Side-chain swaps in a minibinder against a VOC domain protein

The site posed a problem of mixed chemistry: aromatic and aliphatic side chains on its strands lay beside loops rich in histidines and charges. A binder had to cover the oily surface while accommodating the polar groups around it. The target was a VOC domain-containing protein from Ignavibacteriota.

Target sequence: MSVNIKRTGHTAIEVDDIKQSADFYINNFGFEEGYIAEDWGIVRKNGDDIAFIKKGVSHHPPHFGLRVNSNKEVEDAFNNLKDKVRILKELKMHRDNSYSFYFADPDGNVVELIYDPNNP

Starting binder, a helical protein of 87 residues: SELFEEAREHVNYMSDEEVDMSFSSGLFQLKKAGSITEEERQELSEIVYEALDEDFDAIVAKLSEILTEEAIAQIEARVVEAYKALH

Modelled complex:
């Protein structure tokens, strides 16, 4: 059984200059500043966000999210995919009540499949 | 401390990514300031990443084995800073 994705909603990309990258999206596409520091940041628009990660700062790889509408849909996607792709992080209920797992797509890109009740 | 308690409360409303990045940012700044070596930064960054499931007290206790109270306070301040900006 396939799972319908609601939206992507979250993208984390690696950049050289956090402020420069954040300002690009704010000035050209109407994103709003979430947080800008030297070594990471987030811009937001309509509940969607782009996170910027400076090379060499964190263990978090660049990735994008696939949002679904319930914990059950996360579980269904996990059970459908676990024998087809490399699972990078197992199913986890996070401290903010989001529920997700991470996998590598066929090209090795990191993807988080997530239900977040605070940003459905 | 009051800063510790504030950070401790805030992490309950932050994503694992936000918490990890706030700690990683703090560690990166400590390394730039010469307070820790690159080797220590990498070790501590991994400890945080692997301990994201644990409560805040446990994470801080692990960092306290290597970092001074002043260094940990700087990391706690970055957690609070990120929380206030994003939430």
């Amino acid at each position: 059984m396939s799972v319908n994705i609601k939206r992507t909603g979250h993208t984390a990309i690696e950049v050289d200059d956090i402020k420069q990258s954040a300002d690009f999206y704010i000035n050209n596409f109407g994103f709003e500043e979430g947080y800008i520091a030297e070594d990471w940041g987030i811009v937001r628009k309509n509940g969607d966000d782009i996170a910027f990660i400076k090379k060499g700062v964190s263990h978090h790889p660049p990735h994008f999210g696939l949002r679904v509408n319930s914990n059950k849909e996360v579980e269904d996607a996990f059970n459908n995919l676990k024998d087809k792709v490399r699972i990078l992080k197992e199913l986890k209920m996070h401290r903010d009540n989001s529920y997700s797992f991470y996998f590598a797509d066929p090209d090795g890109n990191v993807v988080e499949l997530i239900y977040d009740p605070n940003n459905p | 401390s009051e800063l510790f308690e504030e950070a401790r409360e805030h992490v309950n409303y932050m994503s694992d990514e936000e918490v990890d990045m706030s700690f990683s940012s703090g560690l990166f700044q400590l390394k730039k300031a010469g307070s820790i070596t690159e080797e220590e930064r990498q070790e501590l960054s991994e400890i945080v990443y692997e301990a994201l499931d644990e409560d805040f007290d446990a994470i801080v206790a692990k960092l306290s084995e290597i970092l001074t109270e002043e260094a940990i306070a700087q990391i706690e301040a970055r957690v609070v800073e990120a929380y206030k900006a994003l939430h």

All structures and binding outcomes here were computed, and none came from measurement. Each candidate was made from the current lead, initially the starting binder, and compared with it. Swaps and numbered positions refer to the binder.

The first candidate swapped K to I at position 32 and L to Y at position 86, and its predicted association was strongly disfavored. On helix 2, I32 lost the salt bridge to target E38. On helix 5, leucine had nestled among target G34, Y35, W40, I42 and R44, whereas tyrosine packed only against W40 and I42, keeping the backbone hydrogen bond to R44. Either loss could have mattered.

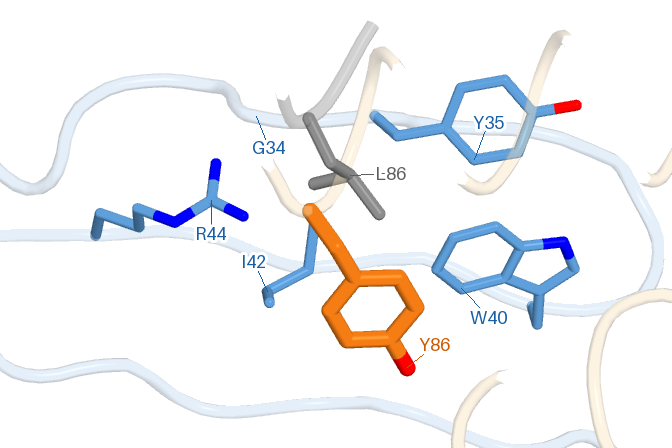
L to Y at position 86 beside target Y35, W40, I42 and R44, with the old side chain gray, the new one orange and target residues blue. Here and below, any dashes link polar atoms that lie close in one sampled model; the text follows the consensus of the predictions, so the two can differ.

With S to M at position 25 and L to E at position 86, the variant was predicted to be a far worse binder. It could not be placed reliably, so its contacts were unknown. Plausibly, methionine crowded target D39, the serine's hydrogen-bond partner, or glutamate suited the leucine's largely nonpolar niche poorly.

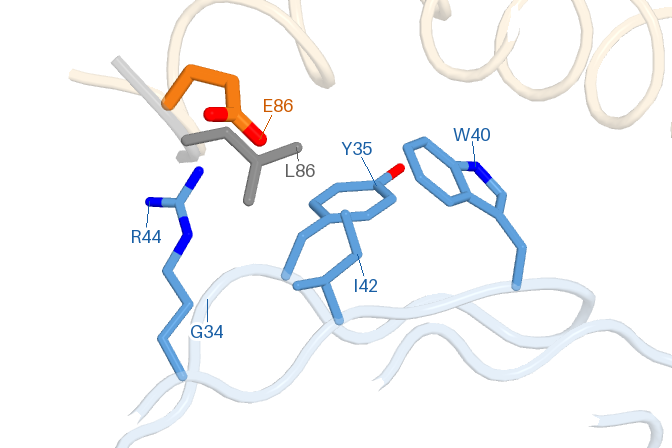
L to E at position 86, overlaid on the earlier design's pose near target Y35, W40, I42 and R44.

Swapping F to Y at position 28 and Q to E at position 42 was expected to strengthen binding. Y28 kept the ring's contacts with target D39 and V57 and also reached K54. On helix 3, E42 hydrogen-bonded to target H59, which glutamine had only grazed. Either could have helped, and both entered the current lead.

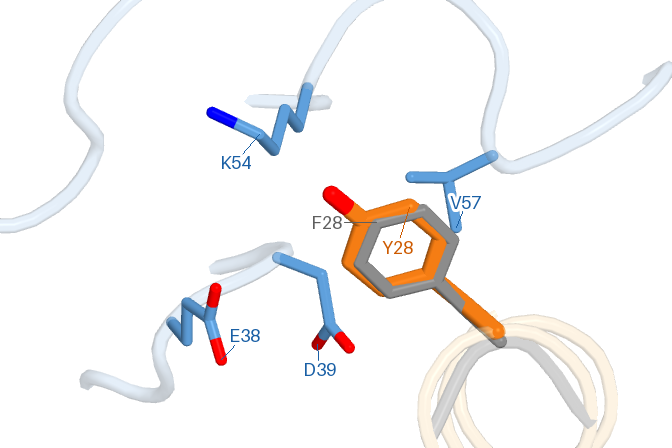
F to Y at position 28 with target E38, D39, K54 and V57.

Introduced alone, Q to D at position 29 produced no net change in predicted binding, and was not kept. The shorter, acidic side chain lost the hydrogen bonds to target E38 and D39. New backbone hydrogen bonds from binder M21 and S25 may have compensated.

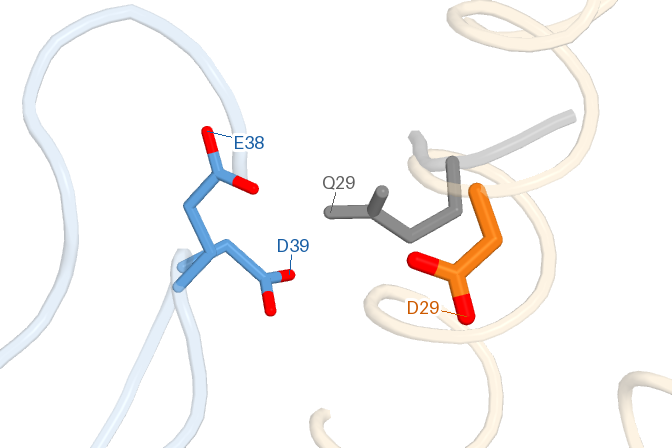
Q to D at position 29 with target E38 and D39.

For S to V at position 22 with Q to L at position 29, predicted association was disfavored. V22 gained packing against target W40, while L29 could not hydrogen-bond to target E38 or D39. Aspartate had shed those bonds harmlessly, so the cost may have come from a nonpolar group beside acids, or from the valine.

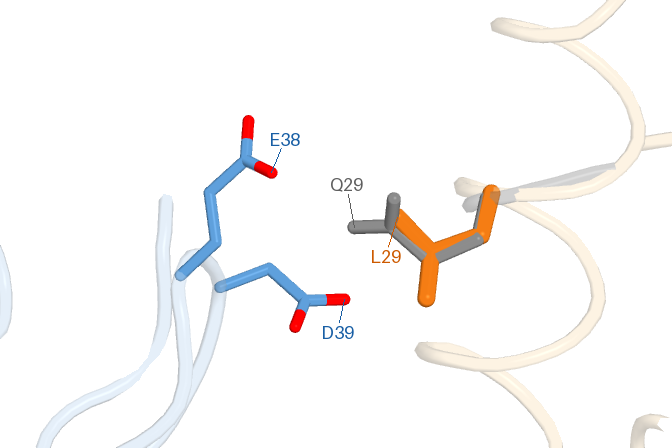
Q to L at position 29 with target E38 and D39.

The variant with Y to V at position 28 was modelled as about as good a binder as the current lead, which stayed. Valine lost target K54 but still touched D39 and V57, suggesting that a ring was not essential here.

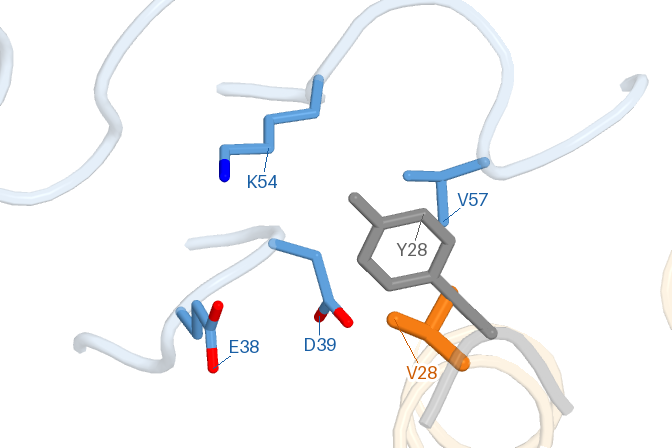
Y to V at position 28 with target E38, D39, K54 and V57.

With M to F at position 21, the candidate was predicted to bind much more strongly and became the current lead. This helix 2 position still packed against target W40, I53 and S58, so the rigid aromatic ring probably filled the same space better than flexible methionine. Binder E17 also gained a hydrogen bond to target H63, and binder S45 gained bonds to the target's V57 backbone and H59.

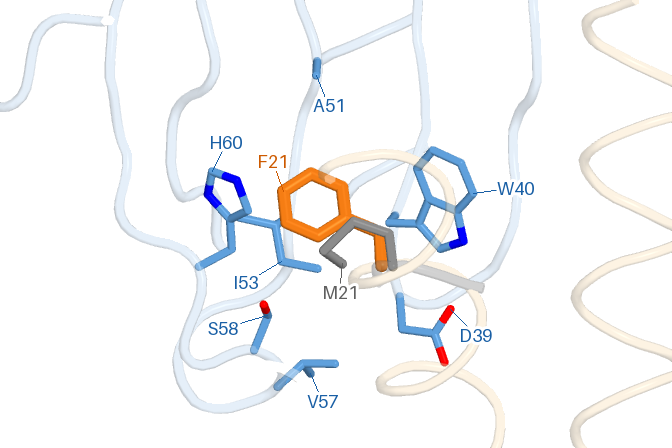
M to F at position 21 among target W40, I53, S58 and H60.

Together, S to G at position 25 and E to K at position 46 produced a predicted gain, and both were carried forward. G25 gave up the hydrogen bond to target D39, and K46 still lay against target H59 but lost a backbone hydrogen bond. Those losses did not explain the gain. Glycine may have let the helix settle closer, since binder E18 now touched target W40 and binder Y28 touched target E38.

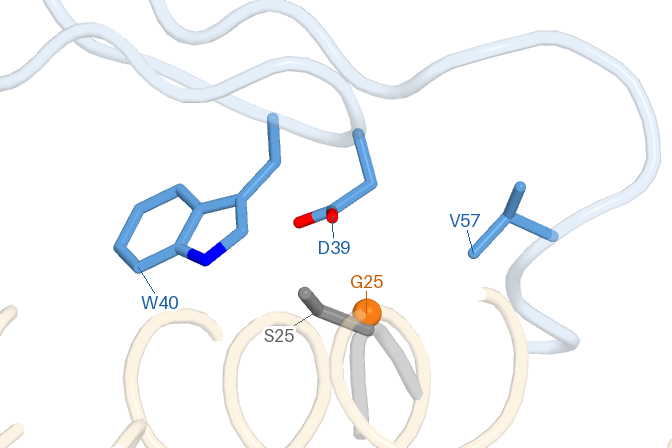
S to G at position 25 with target D39, W40 and V57.

For Y to E at position 28 with A to I at position 82, modelled association was less favorable. E28 retained target V57 but lost E38 and K54, and brought negative charge toward an acidic loop. On helix 5, I82 met target Y35 and W40 as alanine had, possibly with too much bulk.

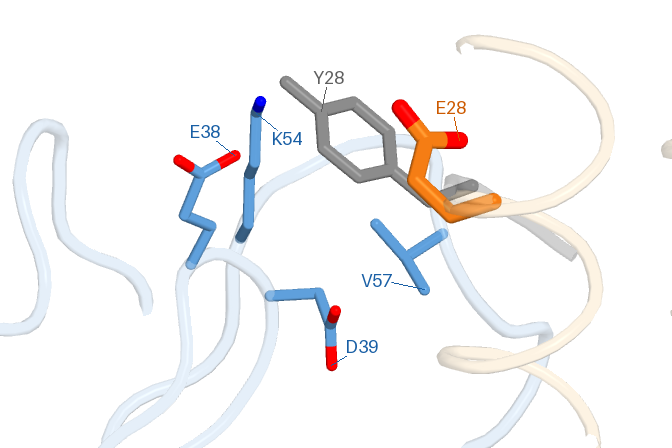
Y to E at position 28 with target E38, D39, K54 and V57.

The candidate with K to S at position 46 was predicted to match the current lead, and was not adopted. Serine also rested against target H59, so the lysine's charge and length seemed dispensable.

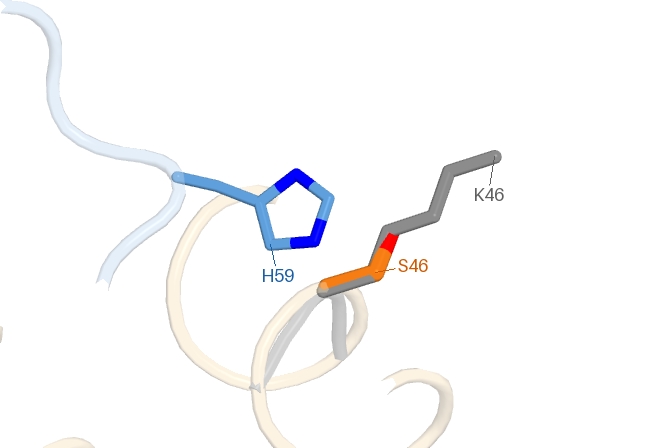
K to S at position 46 with target H59.

With F to V at position 21 and Y to D at position 49, binding was expected to be much weaker. V21 kept target W40 and I53 but no longer reached S58. On helix 3, tyrosine had spread across target H59, H60, P61 and K89; aspartate kept H59 and formed a salt bridge to K89. That bridge apparently could not make up for the loss of both rings.

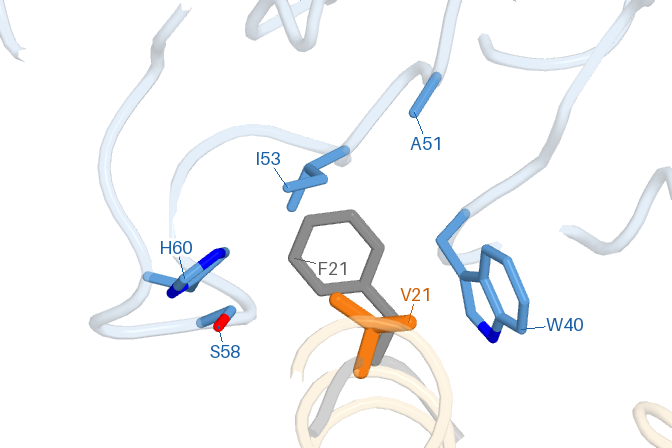
F to V at position 21 among target W40, I53, S58 and H60.

Introducing V to Y at position 11 and Y to H at position 49 left predicted binding about level, and neither was kept. On helix 1, Y11 packed against and hydrogen-bonded to target R95, which valine had scarcely reached. H49 held target H59 and H60 but lost P61 and K89. A gain may have offset a loss.

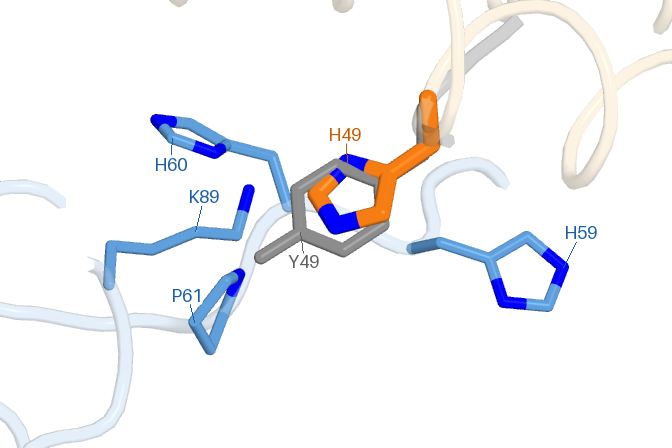
Y to H at position 49 with target H59, H60, P61 and K89.

For E to F at position 18 with E to M at position 81, predicted association was disfavored. F18 touched target W40 just as glutamate had. M81 lost the hydrogen bond and most contact with target Y35, and binder A82 and L86 lost target W40, suggesting that helix 5 had loosened.

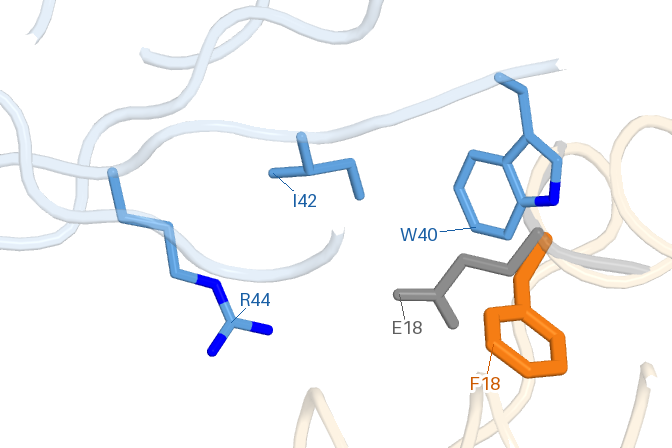
E to F at position 18 with target W40, I42 and R44.

The variant with D to Y at position 20 and Y to K at position 49 was computed to be a far worse binder. Y20 traded a hydrogen bond to target S58 for packing and a bond to the H59 backbone. K49 also bonded to that backbone but lost target H60, P61 and K89. The new bonds seemed poor substitutes, though neither swap could be singled out.

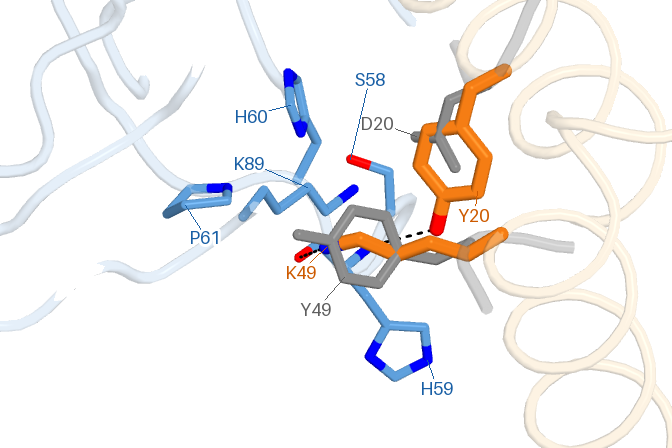
Y to K at position 49 and D to Y at position 20 with target S58, H59, H60, P61 and K89.

With A to T at position 82, the candidate was predicted to bind less strongly. Threonine kept target W40 but lost Y35. Taken with the earlier isoleucine, this suggested little room for a branched side chain against those rings.

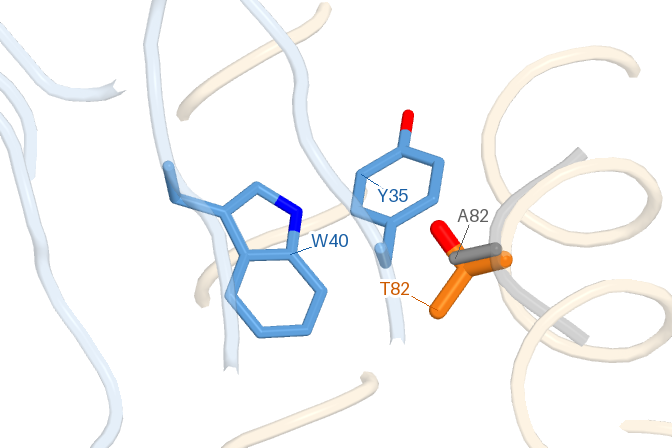
A to T at position 82 with target Y35 and W40.

Together, M to Y at position 14 and E to F at position 81 produced a large predicted loss. Loop position 14 only brushed target R95 and D96 before and after. F81 packed against target Y35 but, like methionine, lacked glutamate's hydrogen bond. The salt bridge from binder D53 to target K92 also disappeared, leaving several possible causes.

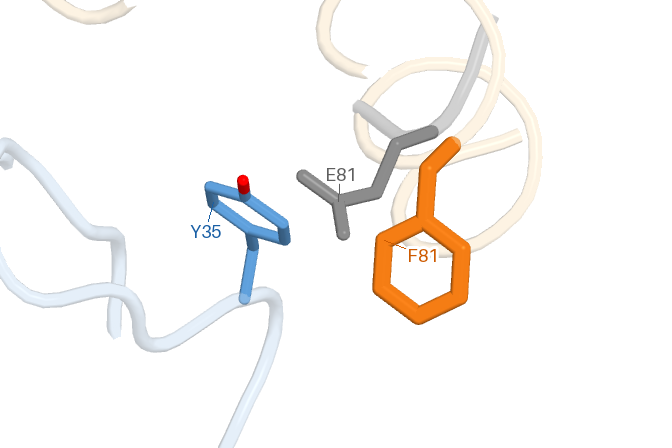
E to F at position 81 with target Y35.

For S to I at position 24, predicted association was strongly disfavored. Isoleucine added target I53 to the serine's contacts with V57 and S58, but binder D20 lost its hold on target S58 and H60, and binder F21 lost S58. The added bulk probably wedged helix 2 away from this loop.

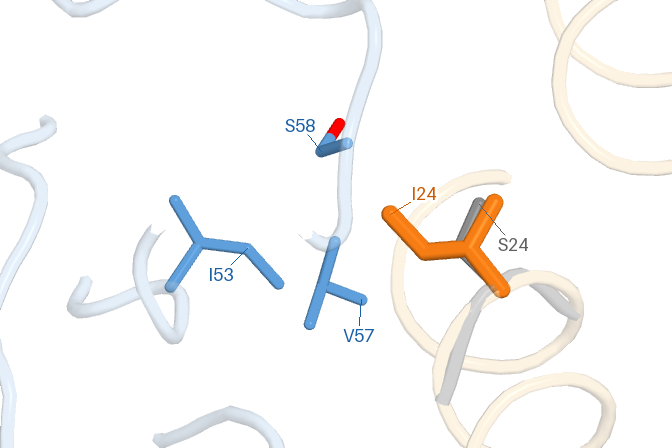
S to I at position 24 with target I53, V57 and S58.

The best design carried F21, G25, Y28, E42 and K46. It was predicted to bind far better than the starting binder, with a confidently modelled interface.

Final sequence: SELFEEAREHVNYMSDEEVDFSFSGGLYQLKKAGSITEEEREELSKIVYEALDEDFDAIVAKLSEILTEEAIAQIEARVVEAYKALH

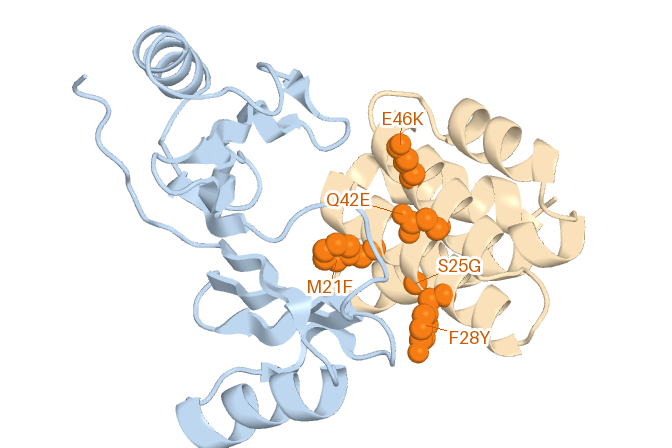
The final complex, with the target pale blue, the binder pale orange and side chains that differ from the start as orange spheres.

The predictions favored a large ring beside small side chains on helix 2: phenylalanine at position 21 against target W40 and I53, serine at position 24 and, less certainly, glycine at position 25. Position 28 accepted tyrosine or valine against target V57, and a ring at position 49 seemed to suit target H59 and H60. On helix 5, they favored alanine at position 82 and, on evidence from paired swaps, leucine at position 86 and a hydrogen-bonding glutamate at position 81, all near target Y35.

Around this core, the favored design kept charged partners for the polar rim: binder D16 and D53 for target K92, binder D20 for target S58, binder E42 for target H59, and binder K32 and R78 for target E38 and D39. Positions 29 and 46 allowed some latitude. The predictions argued most directly against branched bulk at positions 24 and 82, and more tentatively against replacing the side chains at positions 28, 49 and 86 with charged ones.